The target is a DnaA N-terminal domain-containing protein from Actinomycetota, and its sequence, possibly a single domain of the whole, is: MGLDLLTLKAQWNDVLDCLERKDRIAWMAFFDARLASFDGTVLFLDYSDARKFGSSHEYQQARISHLTALKESMTEVLGENIEIQEIA

The starting binder is an antibody Fv with the sequence: VH: QVQLVQSGAEVKKPGASVKVSCKASGYTFTSYTYHWVRQAPGQGLEWMGYISFGEERIKYNEKFKGKATMTSDTSASTAYMELSSLRSDDTAVYYCARSLGSLGYLDYWGQGTTVTVSS VL: DIVMTQSPSTLSASVGDRVTITCKASQSILKLLAWYQQKPGKAPKLLISDASSLESGVPSRFSGSGSGTEFTLTISSLQPDDFATYFCQQNYSSPYTFGQGTKLEIK

A model of the two together, with the target as the first chain:
């Protein structure tokens, strides 16, 4: 049984907990993302609701720089190397 | 206007359970994170955990895992906290409070719910 | 857990005084610190977020400063309404711990 979106959603709080320990700023950047879809290789994140919070904690430019910490957290919790993309 | 209205005071015996409600109005319920904070008589404030986006984001203070269970009903704009296996040292005022997303600071607080546990 | 230590535990002052309350974190919390005011029988009220950002409706005599491990709340000229207990809270890492509180009493 491979990793799918339902499994990712069930484990996502563990991923976020790992991320918080690694990099608090990265955690803040990804906390409000919704898991939109997963094609087996790429997890697509939806930030449409997060973009309503204003700019102080919404780091569109900084999300690229925080992606490493998120990927490391996903690898630690899920045991898999998953790519991340943002849907527009 | 923003409101967080909590359920009324409860008197319970040791071993019982209690479920405290926190009803939100005046804003979009699902845009906020709901925290629970307790204050024992004459004591300071103790953070218990948060719940947001319905139940997609939940974090407990480890001290309260197994004691507290947080849930929500997004259709009723209400957050809940259930305390199980009550003991006398669970006597406290229990507050709900909100934060915007991941911001973490608590900009509105409910009025508090006093839970008294006595034999 | 991050330990938040407030000083002093109790502070006696008069109307018109300038007072400063200190909050020290056991590790760096960047600027992720809030200050709350609590009066007897009431819920806490947010005064300051992110160490120095004054909440809407809070009088300008309140100010906050600091980063890293040391933070201060200053009331520039005490008013009768300011006699209360003040708490700091870090929101850097869960559990989001509070300081033990500082009770500000009329002298």
């Amino acid at each position: 049984m491979g990793l799918d979106l339902l499994t990712l959603k069930a484990q996502w709080n563990d991923v976020l907990d790992c991320l918080e320990r690694k990099d608090r700023i990265a955690w803040m950047a990804f906390f409000d993302a919704r898991l939109a879809s997963f094609d087996g290789t790429v997890l697509f994140l939806d930030y449409s609701d997060a973009r309503k919070f204003g700019s102080s904690h919404e780091y569109q430019q900084a999300r690229i720089s925080h992606l490493t910490a998120l990927k490391e957290s996903m690898t630690e919790v899920l045991g898999e190397n998953i790519e991340i993309q943002e849907i527009a | 206007q923003v409101q967080l209205v909590q359920s009324g005071a409860e008197v319970k015996k040791p071993g019982a359970s209690v479920k405290v409600s926190c009803k939100a109005s005046g804003y979009t319920f699902t845009s906020y994170t709901y925290h629970w904070v307790r204050q024992a008589p004459g004591q300071g404030l103790e953070w218990m955990g948060y719940i947001s986006f319905g139940e997609e984001r939940i974090k407990y203070n480890e001290k309260f895992k197994g004691k507290a269970t947080m849930t929500s009903d997004t259709s009723a704009s209400t957050a809940y906290m259930e305390l199980s296996s009550l003991r006398s040292d669970d006597t406290a005022v229990y507050y709900c409070a909100r934060s915007l997303g991941s911001l973490g600071y608590l900009d509105y607080w409910g009025q508090g719910t006093t839970v008294t546990v006595s034999s | 857990d991050i330990v938040m230590t407030q000083s002093p535990s109790t502070l006696s002052a008069s109307v018109g005084d300038r007072v400063t309350i200190t909050c020290k974190a056991s590790q760096s919390i960047l600027k992720l610190l809030a200050w709350y005011q609590q009066k007897p029988g009431k819920a806490p009220k947010l005064l300051i977020s992110d160490a120095s950002s004054l909440e809407s409706g809070v009088p300008s005599r309140f100010s906050g400063s600091g980063s890293g491990t040391e933070f201060t709340l200053t009331i520039s000229s005490l008013q009768p309404d300011d006699f209360a207990t003040y708490f700091c809270q870090q929101n850097y890492s869960s559990p989001y711990t509070f300081g033990q509180g500082t009770k500000l009493e009329i002298k």

Numbering is sequential along each chain; binder residues carry VH or VL, and unprefixed residues belong to the target. The site is largely helical, with the charged D17, E20 and R24 beside a hydrophobic patch of W27, M28 and F31, followed by D32 in a loop and R34 on a strand. At the start, VH covers the patch and forms salt bridges with D17 and R34, while VL meets E20 and R24. All structures and outcomes are computed rather than measured, with the effect of each edit inferred from a predicted interface. Each round modifies the baseline, the best design up to that point.

Round 1 makes the edit VL Y96→V in CDR-L3, where the tyrosine hydrogen-bonds to E20. Affinity is expected to fall sharply, and the edit is dropped. The variant has no reliable pose, but valine has neither the hydroxyl nor the reach of tyrosine, so it probably gives up both a polar contact and useful bulk.

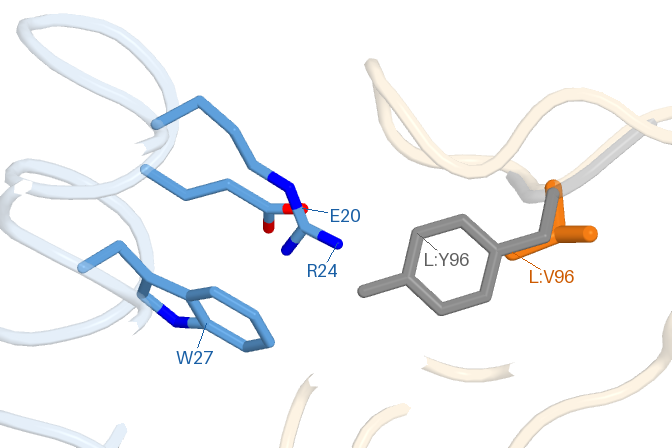
VL Y96→V is laid onto the baseline pose near E20, R24 and W27, with the old side chain gray, the new one orange and target residues blue. Only one of the repeated predictions is pictured each time, with dashes for its possible hydrogen bonds; some don't hold up in repeat predictions, and the text doesn't count them.

Round 2 tests VL D50→Y, at a CDR-L2 position with no consistent target contact. The edit is expected to reduce affinity and is not kept. The variant cannot be placed with confidence, and the contacts do not explain the loss.

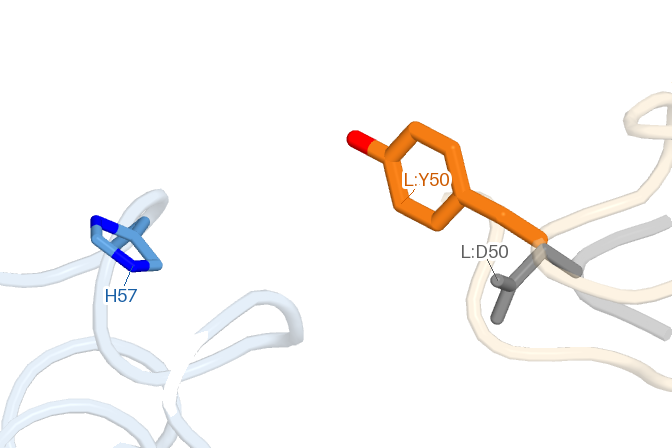
VL D50→Y is shown with the target's H57.

Round 3 combines VH F53→R, VH S102→P and VL N91→D. The phenylalanine, in CDR-H2, rests against F31 and D32. The serine, in CDR-H3, touches W27, M28 and F31 and hydrogen-bonds to the M28 backbone, while the asparagine's backbone, in CDR-L3, bonds to R24. Together the edits are expected to reduce affinity, so the baseline stands. No dependable pose emerges. The lost aromatic ring, the constraint of proline and the new charges could each contribute.

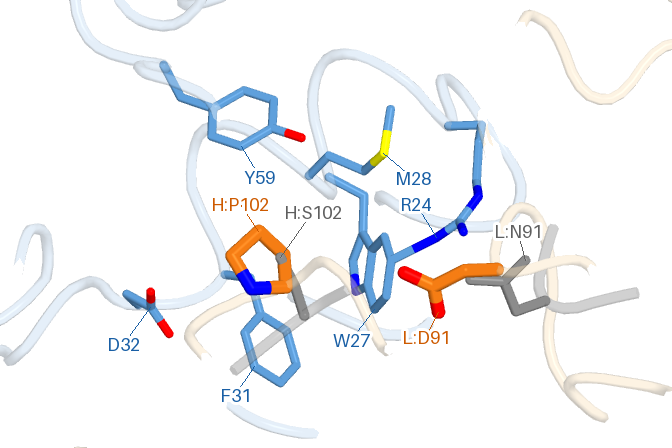
VH S102→P and VL N91→D appear with target residues including R24, W27, M28 and F31.

In round 4, VL N91→E alone replaces the asparagine whose backbone bonds to R24. Reduced affinity is expected, and asparagine stays. The binding geometry is uncertain, but since glutamate could offer the same backbone bond, its added length or charge is the likelier problem, even with an arginine nearby.

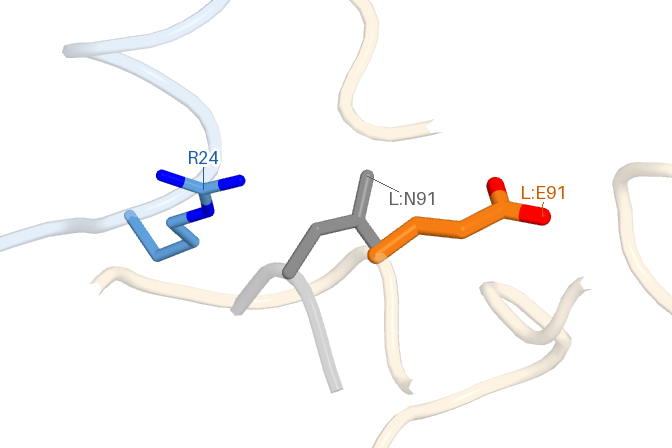
VL N91→E is drawn beside R24.

Round 5 returns to the tyrosine that bonds to E20, with VL Y96→N. This is expected to reduce affinity, though less severely than valine, and is discarded. Again there is no trustworthy pose. Asparagine retains hydrogen-bonding groups but presumably cannot fill the space of the ring.

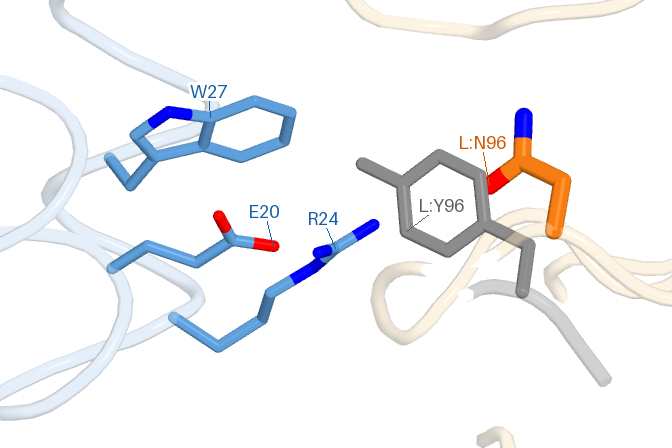
VL Y96→N is shown with E20, R24 and W27.

Round 6 introduces VH G104→M in CDR-H3, where glycine makes no regular contact with the target. The edit is expected to enhance affinity and enters the baseline. Methionine lies against W27 and F31, and its flexible, nonpolar side chain probably buries aromatic surface that glycine leaves uncovered.

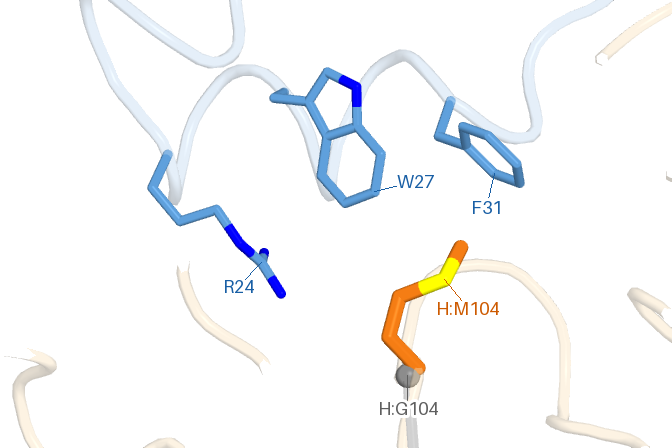
VH G104→M appears with R24, W27 and F31.

Round 7 makes VH Y50→Q, replacing a CDR-H2 ring that sits against F31. A large reduction in affinity is expected, so tyrosine is retained. Although the variant cannot be positioned reliably, a polar amide is probably a poor substitute for an aromatic partner to F31.

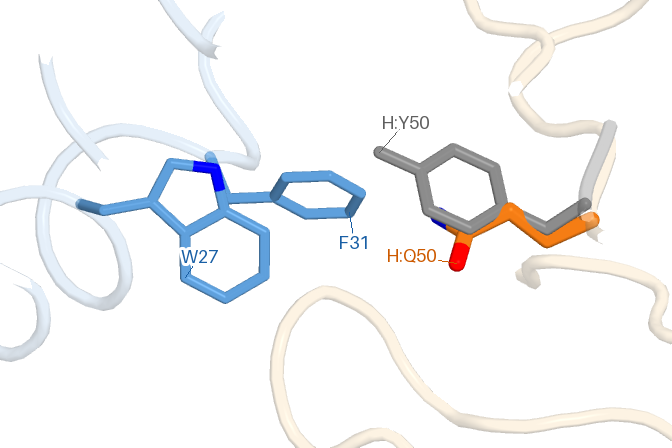
VH Y50→Q is drawn with W27 and F31.

Round 8 tests VL Y92→E in CDR-L3, where tyrosine both leans on R24 and bonds to it through the backbone. Expected affinity is essentially unchanged, and the baseline holds. Glutamate keeps the backbone bond but loses the packing. Elsewhere VH E55 gains contacts with K9 and W12, while some contacts with D17, E20 and A33 disappear. These changes may offset one another, or the backbone may matter more here than the ring.

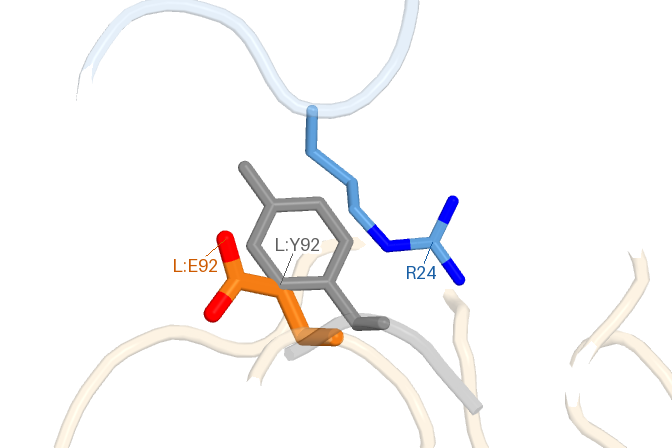
VL Y92→E is shown next to R24.

In round 9, VL S94→K replaces a CDR-L3 serine that hydrogen-bonds to E20 through both backbone and side chain. The edit is expected to leave affinity much as it is and is not adopted. Lysine forms a salt bridge with E20, while the bond from VL Y96 to E20 is lost, among other shifts. One way of engaging this carboxylate apparently substitutes for another.

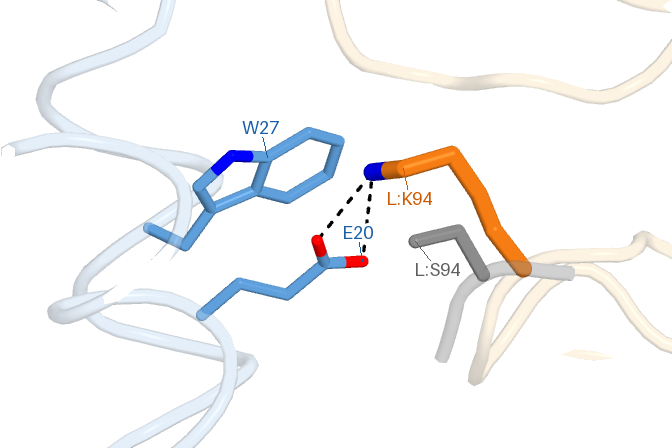
VL S94→K appears with E20 and W27.

Round 10 makes VH I58→T, at a CDR-H2 position that only grazes N13. No appreciable change in affinity is expected, and isoleucine remains. Threonine is just as marginal a contact. VH R57 trades its bond to the A33 backbone for one to N13, and VH E55 reaches K9 and W12, apparently without net benefit.

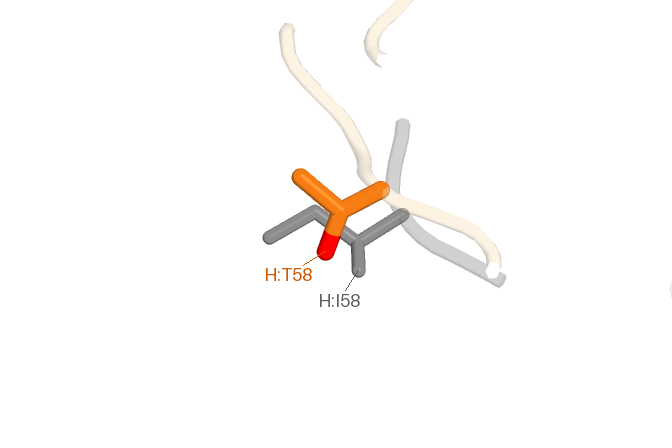
VH I58→T is shown with no target residue near enough to draw.

Round 11 replaces the same isoleucine, with its faint contact to N13, through VH I58→N. Expected affinity stays level, as does the baseline. The asparagine's backbone bonds to N13, while VH K59 loses its packing against D17. This position seems peripheral enough to accept quite different side chains.

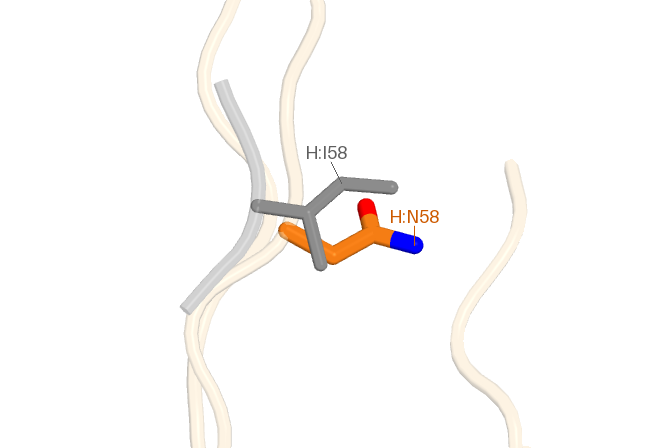
VH I58→N is drawn without target residues, as none lies close enough.

Round 12 tests VL S93→L in CDR-L3, where serine just brushes E20 and R24. Enhanced affinity is expected, and the leucine joins VH M104 in the baseline. It settles against E20 and R21. Both are charged at their tips but have nonpolar stems, which leucine probably covers better than serine can.

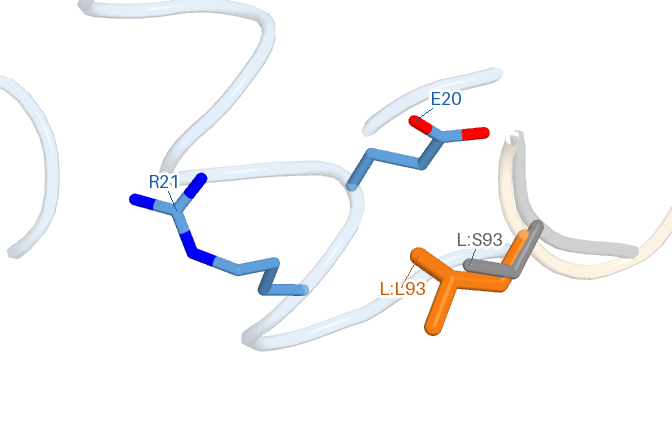
VL S93→L is shown with E20 and R21.

Round 13 combines VH Y50→V, VL N91→S and VL Y96→F, whose original residues contact F31, R24 and E20, respectively. The set is expected to reduce affinity greatly and is rejected. The pose shifts: valine scarcely reaches F31, serine only skims M28, and phenylalanine lies on W27 and M28 with no hydroxyl for E20. VH M104 also loses W27. New polar contacts elsewhere appear not to compensate. Single edits at all three positions fare poorly too, but the loss here cannot be divided among them.

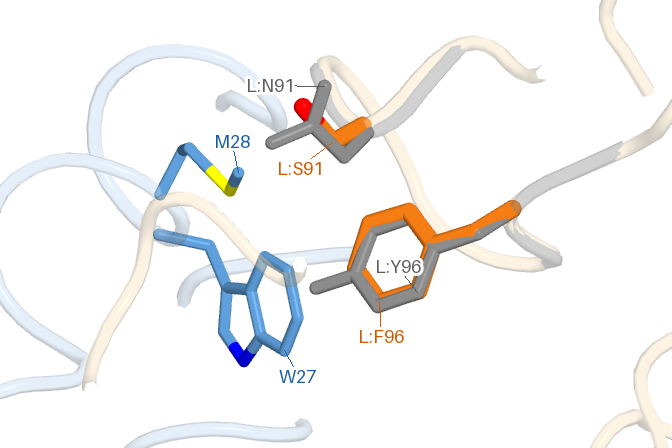
VL Y96→F and VL N91→S appear with W27 and M28, with the baseline binder laid onto the variant's pose.

Round 14 brings together VH G101→K, VL L32→F and VL Y92→N. The CDR-H3 glycine hardly meets F31 and D32, the CDR-L1 leucine rests on R24, and the tyrosine holds R24 by packing and a backbone bond. This combination is expected to enhance affinity and becomes the baseline. VL F32 spans R24, I25 and M28, although VL L30 loses I25, and VL N92 preserves both kinds of contact with R24. VH K101 lies against D32 but brings its positive charge near R34. Broader coverage of the helix and added packing at D32 are plausible reasons, though no edit can be credited alone.

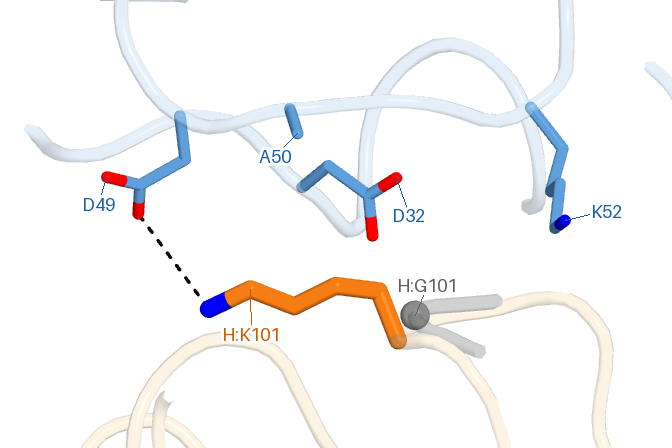
VH G101→K is drawn with the target's D32, D49, A50 and K52.

Round 15 makes VH F53→L, VH I58→N and VH S102→L. In the baseline, the phenylalanine contacts F31, D32 and R34, the isoleucine grazes N13, and the serine nestles against W27, M28 and F31 while hydrogen-bonding to D32 and the M28 backbone. Affinity is expected to decline, and the edits are set aside. VH L53 only brushes D32, R34 and D49, and VH L102 retains just the packing on M28. VH N58 again bonds to N13. Since that edit is neutral by itself in an earlier baseline, the loss probably comes from one or both leucines.

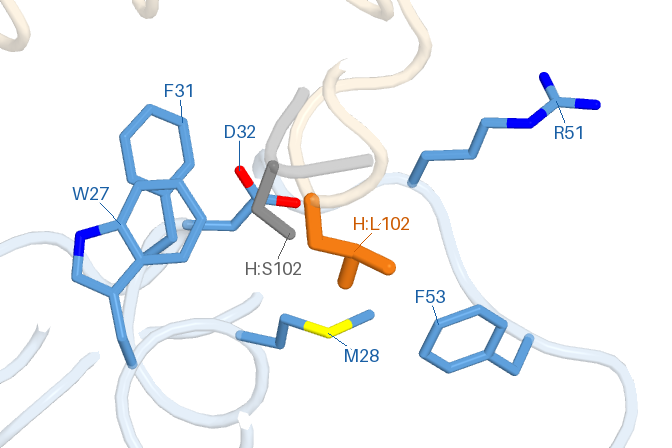
VH S102→L is shown with the target's W27, M28, F31, D32, R51 and F53.

The best design overall is that of round 14, carrying VH G101→K, VH G104→M, VL L32→F, VL Y92→N and VL S93→L. Its predicted affinity is far above that of the start, although its modelled interface is only moderately certain. Its sequence is: VH: QVQLVQSGAEVKKPGASVKVSCKASGYTFTSYTYHWVRQAPGQGLEWMGYISFGEERIKYNEKFKGKATMTSDTSASTAYMELSSLRSDDTAVYYCARSLKSLMYLDYWGQGTTVTVSS VL: DIVMTQSPSTLSASVGDRVTITCKASQSILKFLAWYQQKPGKAPKLLISDASSLESGVPSRFSGSGSGTEFTLTISSLQPDDFATYFCQQNNLSPYTFGQGTKLEIK

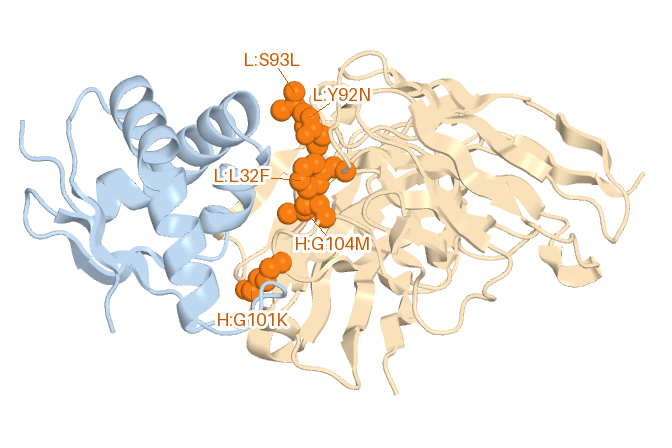
The whole final complex shows the target in pale blue, the binder in pale orange and the side chains that differ from the start as orange spheres.

Against this target, the predictions favor a binder that covers W27, M28 and F31 with aromatic and other nonpolar side chains, most clearly tyrosine at VH 50 and methionine at VH 104. On the charged part of the helix, they favor tyrosine at VL 96, a polar partner for E20 at VL 94, leucine at VL 93 against E20 and R21, and asparagine at VL 91, whose backbone holds R24 together with that of VL 92. Phenylalanine at VH 53 and VL 32, lysine at VH 101 and a small hydrogen-bonding serine at VH 102 are supported only by combined edits, while VH 58 and VL 92 appear tolerant. The predictions disfavor smaller, nonaromatic residues at VH 50 or VL 96, an acidic residue at VL 91 and tyrosine at VL 50.